A tryptophan on a β-strand sits amid the binding site of this archaeal peptidase A2 domain-containing protein, with hydrophobic side chains, arginines and an acidic helix around it. The binder is a nanobody, and each variant is built on the best design so far, the current lead. All structures and outcomes here come from computational prediction, and none has been checked by experiment.

Target sequence: MIKIPYVSWRGRYCPLVEVQIINQDKIVRTLAYLDTGATYSVFHADFAEELGLDIYSGERKDITVGDGGMIPLYLFELKLIIEQIHIDALIGFSDRLGTGINIIGREGVLDDYMVCFDGKNREVIWHV

Starting nanobody: EVQLVESGGGLVQAGGSLRLSCVASGITIRLRPMAWYRQPPGNERDWVATIAMDVTDYADSVKGRFTVSRDNAKNTLYLQMNSLEPEDTATYYCWDPLNNIWGQGTLVTVSS

Predicted structure:
């Protein structure tokens, strides 16, 4: 199992983790919020550009966001690395992120693992 | 080597303005979540502002007076501070949470 400390963000400790997304020889490194309430992982569309992806070649899904609106999400199967964990993941891209923070959701990532959120000790426990 | 270097601090009268700069090296500031914190004399470090993509957020004590922004071409994060109050006196730090790297800080003193 792997323990990942929470990160202080906006004055609060949050399950914000470092991630790497890989497309062939291109790698992006950023932070993403682990969100069990999200069906899909959502990264800003600018990361798709950095990965050399044609966003419109992805599978389109329209998803509901927190204000009740709908946005298009373009899905890709990409390698995702969280700490030492290598995941063949389903990653969505959108130019609409309400908080500006990328999200790791359930499909193709969280639901494939037992992931524990220990709010008392401010850490994520990821079982592999 | 990742470095963050703040500048633009100084002595200013209440009601005045300053713009702080944080020049980054060893990282590209574009797409990176970044933050400003401040440490008042004799106190702990307090959150001031964050920027993630094009979304900004602020501590209640500075909302409407401070603005965080960045210039990707200059790899620089800014904090525009308007309507300064003596309570804003602090050392101001920029922070890269992804690498957990802090700048050295720049002192802002607001006199009445």
């Amino acid at each position: 199992m792997i323990k990942i400390p929470y990160v202080s963000w906006r004055g609060r400790y949050c399950p914000l983790v470092e991630v790497q997304i890989i497309n062939q020889d291109k790698i992006v490194r950023t932070l993403a919020y682990l969100d069990t309430g999200a069906t899909y992982s959502v990264f800003h569309a600018d990361f798709a550009e950095e990965l050399g992806l044609d966003i419109y070649s992805g599978e389109r899904k329209d998803i509901t966001v927190g204000d009740g609106g709908m946005i298009p999400l373009y899905l890709f199967e990409l390698k995702l690395i969280i700490e030492q964990i290598h995941i063949d993941a389903l990653i969505g891209f959108s130019d609409r992120l309400g908080t500006g923070i990328n999200i790791i959701g359930r499909e193709g990532v969280l639901d494939d693992y037992m992931v524990c959120f220990d709010g008392k000790n401010r850490e994520v426990i990821w079982h592999v | 080597e990742v470095q963050l270097v703040e500048s633009g601090g100084g002595l200013v009268q209440a009601g005045g303005s300053l713009r702080l700069s944080c020049v980054a090296s060893g990282i590209t500031i574009r797409l990176r979540p970044m933050a400003w914190y401040r440490q008042p004399p004799g106190n702990e470090r307090d959150w001031v502002a964050t920027i993630a993509m094009d979304v900004t957020d602020y501590a209640d004590s500075v909302k409407g007076r401070f603005t965080v922004s960045r210039d990707n071409a200059k790899n620089t994060l800014y904090l525009q501070m308007n309507s300064l109050e003596p309570e804003d006196t602090a050392t101001y730090y920029c922070w890269d949470p992804l690498n957990n790297i802090w700048g050295q800080g720049t002192l802002v003193t607001v006199s009445s």

Residues are numbered sequentially along each chain, not by an antibody scheme. At the start, the nanobody's P33, T50, A52 and P97 gather around that tryptophan, target W9. CDR1 reaches the helix carrying target D46, F47 and E50, while CDR3 lies against the strand carrying target R29, T30 and L31.

The first variant, M53Y in CDR2, is predicted to bind more weakly than the start. Methionine rests against target H44 and G100, and tyrosine keeps both while adding F47. Elsewhere, however, nanobody A52 loses target I101 and nanobody P97 loses target W9, suggesting that the rigid ring fits at the expense of other packing.

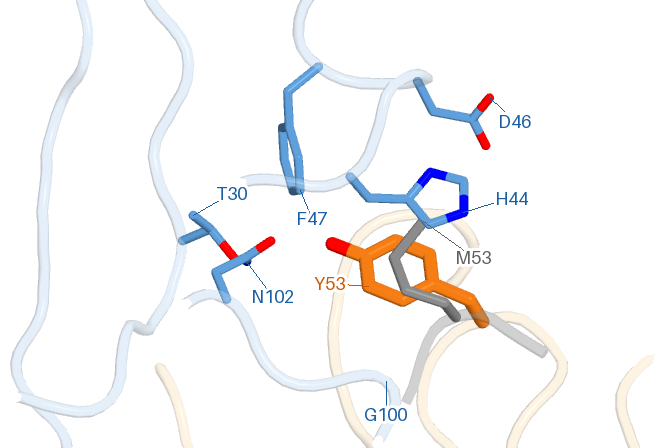
M53Y near target H44, F47 and G100, with the old side chain gray, the new one orange and target residues blue. Only one of the repeated predictions is pictured each time, with dashes for its possible hydrogen bonds; the description keeps to bonds found in a majority of the models.

With P33L in CDR1, predicted affinity increases. Proline touches target W9 and I101, whereas leucine also reaches the target's L16 and L31. It probably fills this hydrophobic patch more completely, outweighing a lost contact between nanobody A52 and target I101. This variant becomes the current lead.

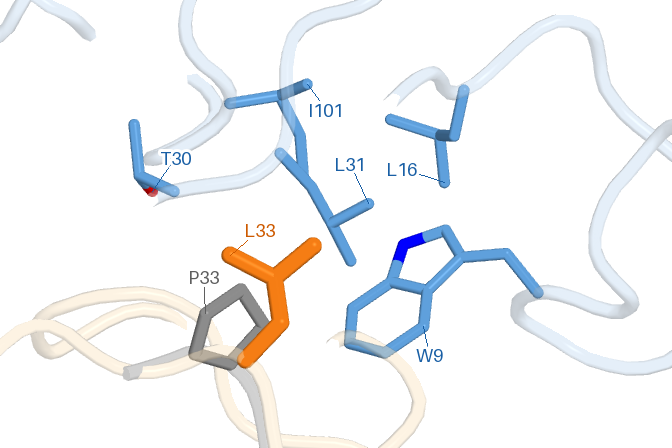
P33L among target W9, L16, L31 and I101.

L31S+L33I leaves predicted affinity about the same and is not kept. The nanobody's L31 lies against target D46, F47 and E50; serine gives up E50 but hydrogen-bonds to D46. Isoleucine at 33 loses target L16. Meanwhile, nanobody R30 switches its salt bridge from target E50 to E49, and nanobody R32 picks up target F47 and the R29 backbone. The gains and losses may simply cancel.

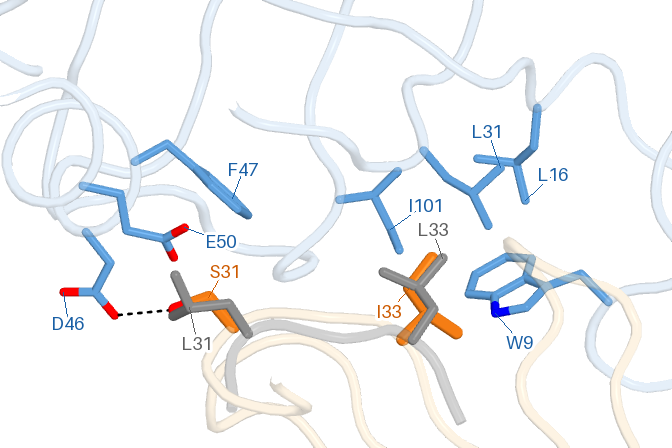
L31S+L33I with target W9, L16, D46, F47 and E50.

L33F+L98R comes out far behind in the prediction. In the current lead, L33 occupies the hydrophobic patch, and L98 in CDR3 nestles against target E18, R29, T30 and L31. The variant cannot be placed reliably, so its contacts are unknown. An arginine beside target R29 could be repelled, but either substitution might be responsible.

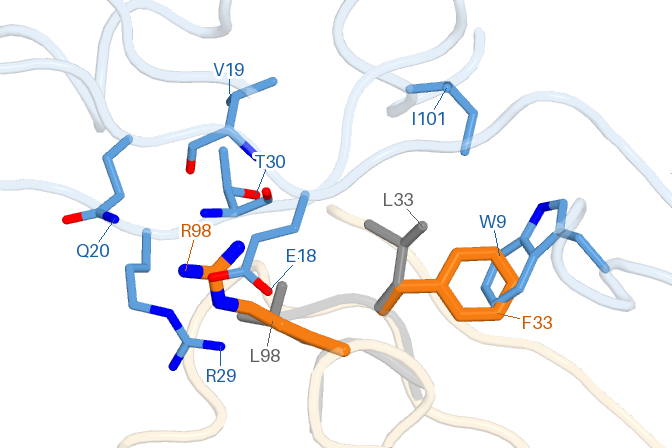
L33F+L98R laid onto the earlier design's pose, near target W9, E18 and R29.

L98Y alone makes the nanobody far less likely to bind, by the model. Again no dependable complex emerges, and here a single substitution accounts for it. Leucine's place against the target strands seems poorly suited to a long aromatic side chain with a polar tip.

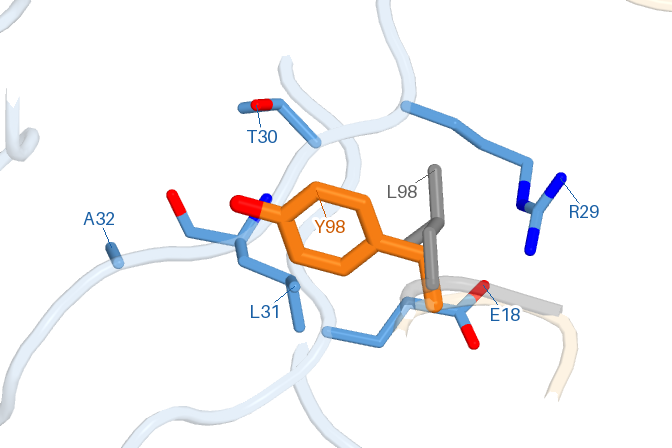
L98Y overlaid on the earlier pose, beside target E18, R29, T30 and L31.

T28R+T50V is superior by the score, and both substitutions join the current lead. In CDR2, valine touches target W9 and R10 just as threonine does, but replaces a hydroxyl with a methyl that may suit the tryptophan better. Nanobody position 28 makes no consistent contact before or after, though a positive charge could complement the acidic helix. Neither substitution can be credited alone.

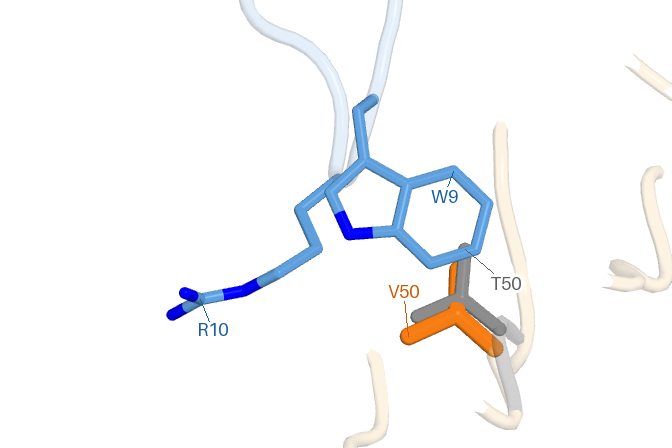
T50V beside target W9 and R10.

Predicted affinity decreases sharply with A52G+L98F. Nanobody A52 normally meets target G100 and I101, and glycine removes its methyl group, while phenylalanine puts a ring in the place of L98. With no trustworthy arrangement to inspect, lost packing and crowding are both only possibilities.

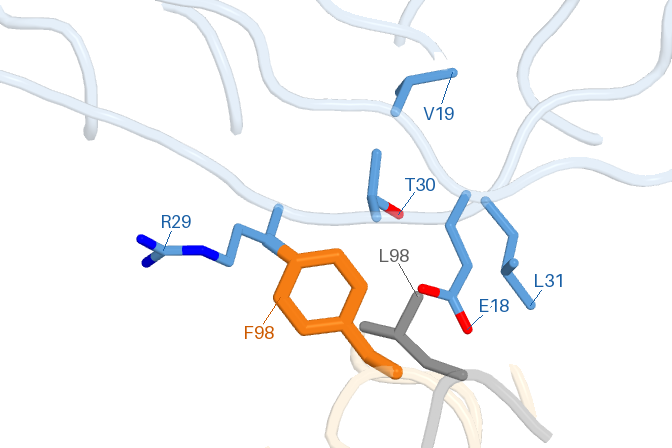
L98F near target E18, R29, T30 and L31.

L33F+A35L, both in CDR1, is inferior by the score. Phenylalanine retains target W9 and L31 but loses I101. Leucine at 35 presses on target W9, which alanine only grazes, and nanobody M53 gains target F47. Despite these additions, two enlarged side chains may be more than the space around the tryptophan comfortably holds.

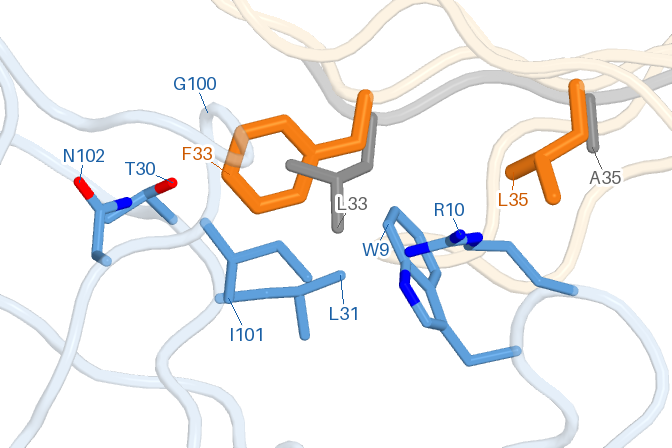
L33F+A35L with target W9, L31 and I101.

P97A+N99D in CDR3 is predicted to bind more tightly and becomes the current lead. Asparagine's hydrogen bond to target R29 becomes a salt bridge from aspartate. Alanine gives up proline's packing against target W9 and only brushes target L31, while nanobody W95 shifts from target S8 onto V7 and W9. The benefit could come from the charge pair, the repacked loop or both.

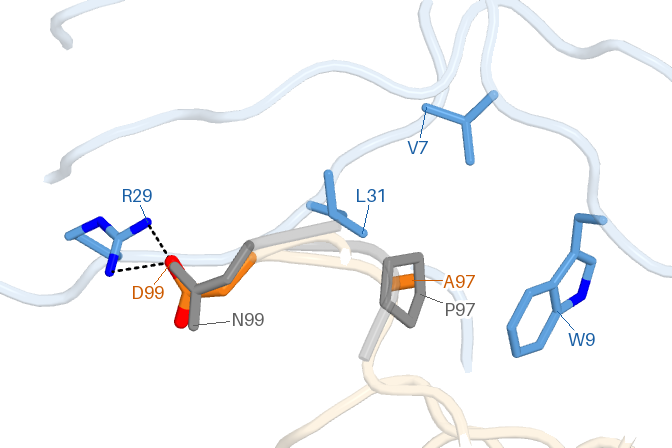
P97A+N99D near target V7, W9, R29 and L31.

L33F+A97G falls behind in the prediction. Phenylalanine keeps leucine's contacts with target W9, L16 and L31 and adds I101, while glycine, like alanine, hardly reaches target L31. Nanobody A52 gains target W9, and nanobody M53 trades target D46 for F47. These contacts do not explain the decline, though an awkward ring or a floppier CDR3 might.

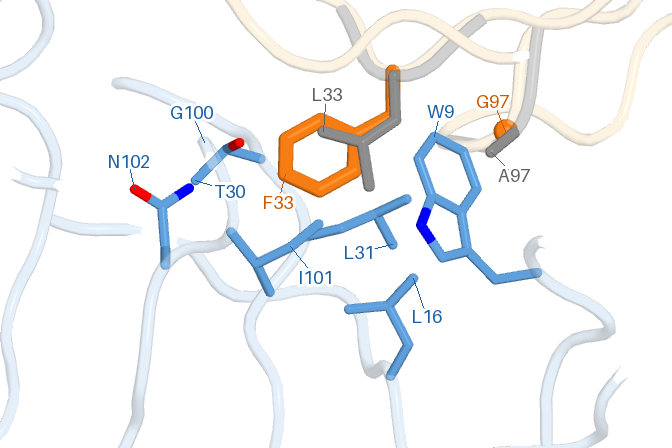
L33F+A97G with target W9, L16, L31 and I101.

For W95F+L98H, the model predicts much weaker binding. The smaller ring at 95 leaves target V7 and W9 and merely skims S8. Histidine at 98 holds target T30 and L31 but loses E18 and R29, and the salt bridges from nanobody D99 to target R29 and nanobody R30 to target E49 disappear. CDR3 appears to loosen, and a new hydrogen bond from nanobody Y37 to target S8 does not compensate.

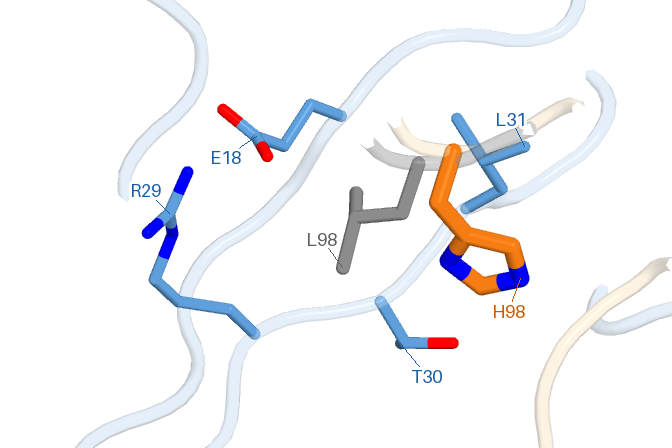
L98H beside target E18, R29, T30 and L31.

M34L makes essentially no difference to predicted affinity, so the current lead stands. Both side chains at this CDR1 position have only marginal contact with target W9, which is consistent with a neutral exchange of similar hydrophobic residues.

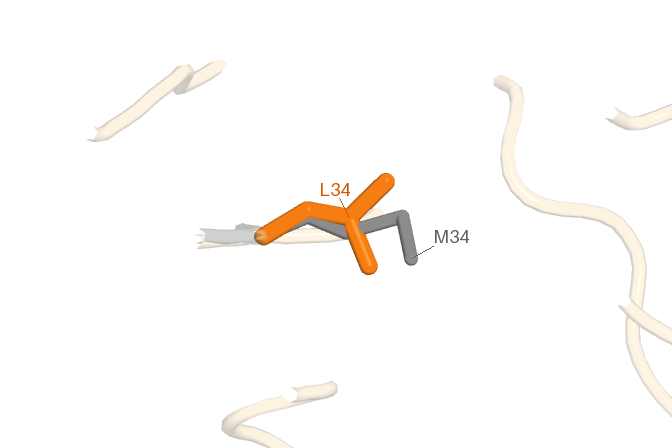
M34L, with no target residue close enough to be drawn.

L31K+A52L is much less likely to bind, by the model. The original residues sit against the target's acidic helix and G100, respectively, and the variant finds no convincing placement. Lysine might seem a match for the acids, but it could sacrifice leucine's packing against target F47. Leucine at 52 may also be too large so near the target backbone.

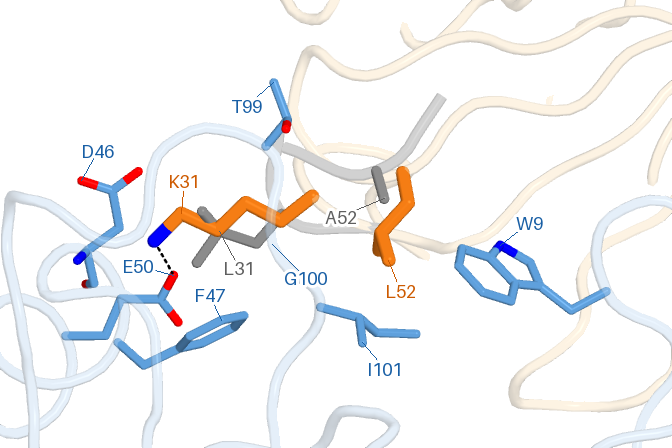
L31K+A52L with target D46, F47, E50 and G100.

R28N+L98G brings a large decrease in predicted affinity. In the current lead, R28 now forms a salt bridge with target E50, which neutral asparagine cannot make. Glycine removes the entire side chain that rests on target E18, R29, T30 and L31. Both losses plausibly matter, but the modelled complex is too uncertain to interpret.

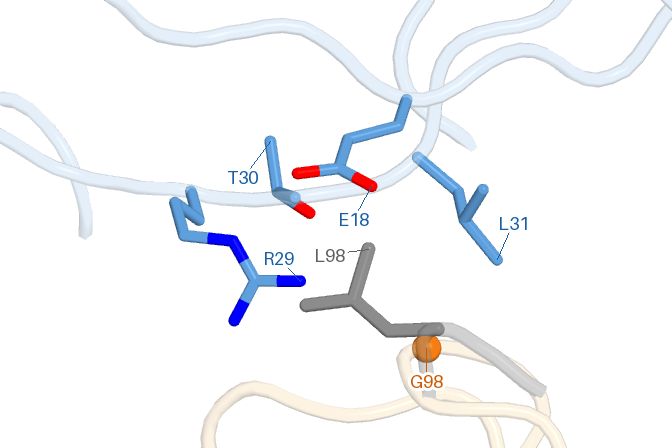
L98G placed on the earlier pose, near target E18, R29, T30 and L31.

R32D comes out level in the prediction and is not adopted. Nanobody R32 sits near the like-charged target R29, so reversing the charge looks attractive, yet aspartate finds no stable partner. Nanobody R30 also loses target E49, and nanobody L33 loses target L31, perhaps offsetting any relief from repulsion.

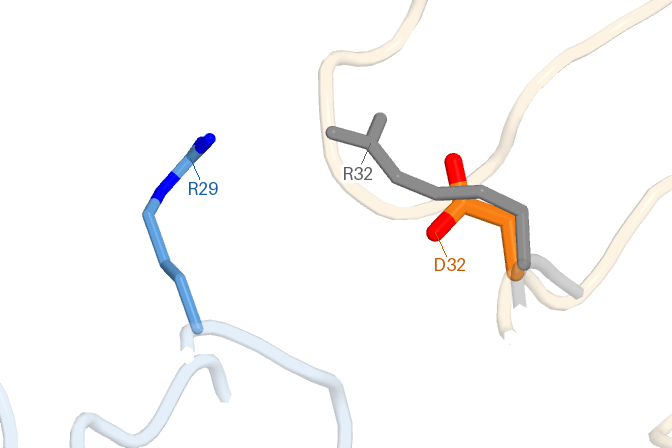
R32D near target R29.

R32W+I51Y is far inferior by the score. Tryptophan removes the same charge conflict and settles against target F47 and E50, but nanobody R30 and L31 both lose target D46. Tyrosine at 51, like isoleucine, scarcely meets target W9. The added bulk may displace CDR1 along the helix or disturb the nanobody's own packing.

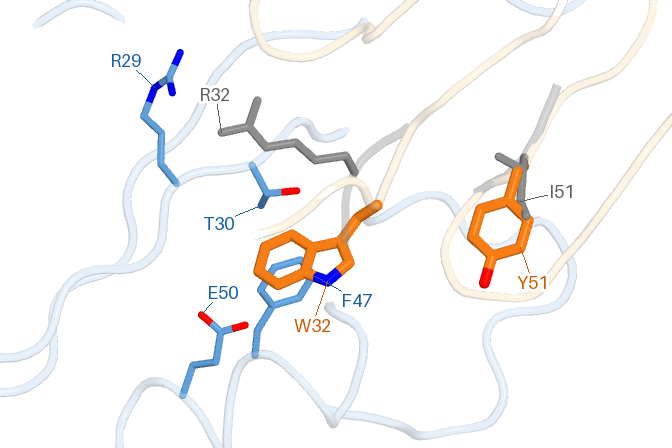
R32W+I51Y with target R29, F47 and E50.

The best design overall carries T28R+P33L+T50V+P97A+N99D. It is predicted to bind far more tightly than the start, and its interface is modelled with confidence.

Final nanobody: EVQLVESGGGLVQAGGSLRLSCVASGIRIRLRLMAWYRQPPGNERDWVAVIAMDVTDYADSVKGRFTVSRDNAKNTLYLQMNSLEPEDTATYYCWDALDNIWGQGTLVTVSS

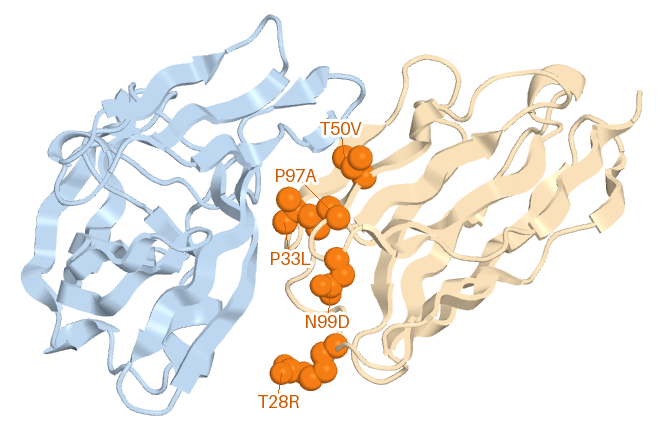
The whole final complex, with the target pale blue, the nanobody pale orange and side chains that differ from the start as orange spheres.

Against this target, the predictions favor medium-sized aliphatic side chains at the center of the interface. Leucine at nanobody position 33 covers target W9, L16 and L31, and improves on proline by itself. Leucine at 98 looks especially worth preserving: every variant replacing it falls far behind, although only tyrosine is tested alone. In support, nanobody V50 and W95 meet target W9, nanobody L31 lies on the helix, and the small A52 and flexible M53 fit against target G100.

Around that center, the favored design pairs opposite charges. Nanobody R28 and R30 face the acidic helix, while nanobody D57 and D99 meet target R10 and R29, respectively. The predictions argue against tyrosine at nanobody position 53 and, from combined substitutions only, against phenylalanine at 33 or extra bulk at 32, 35, 51 and 52. Larger side chains often add contacts here while lowering predicted affinity, so fit appears to matter more than reach.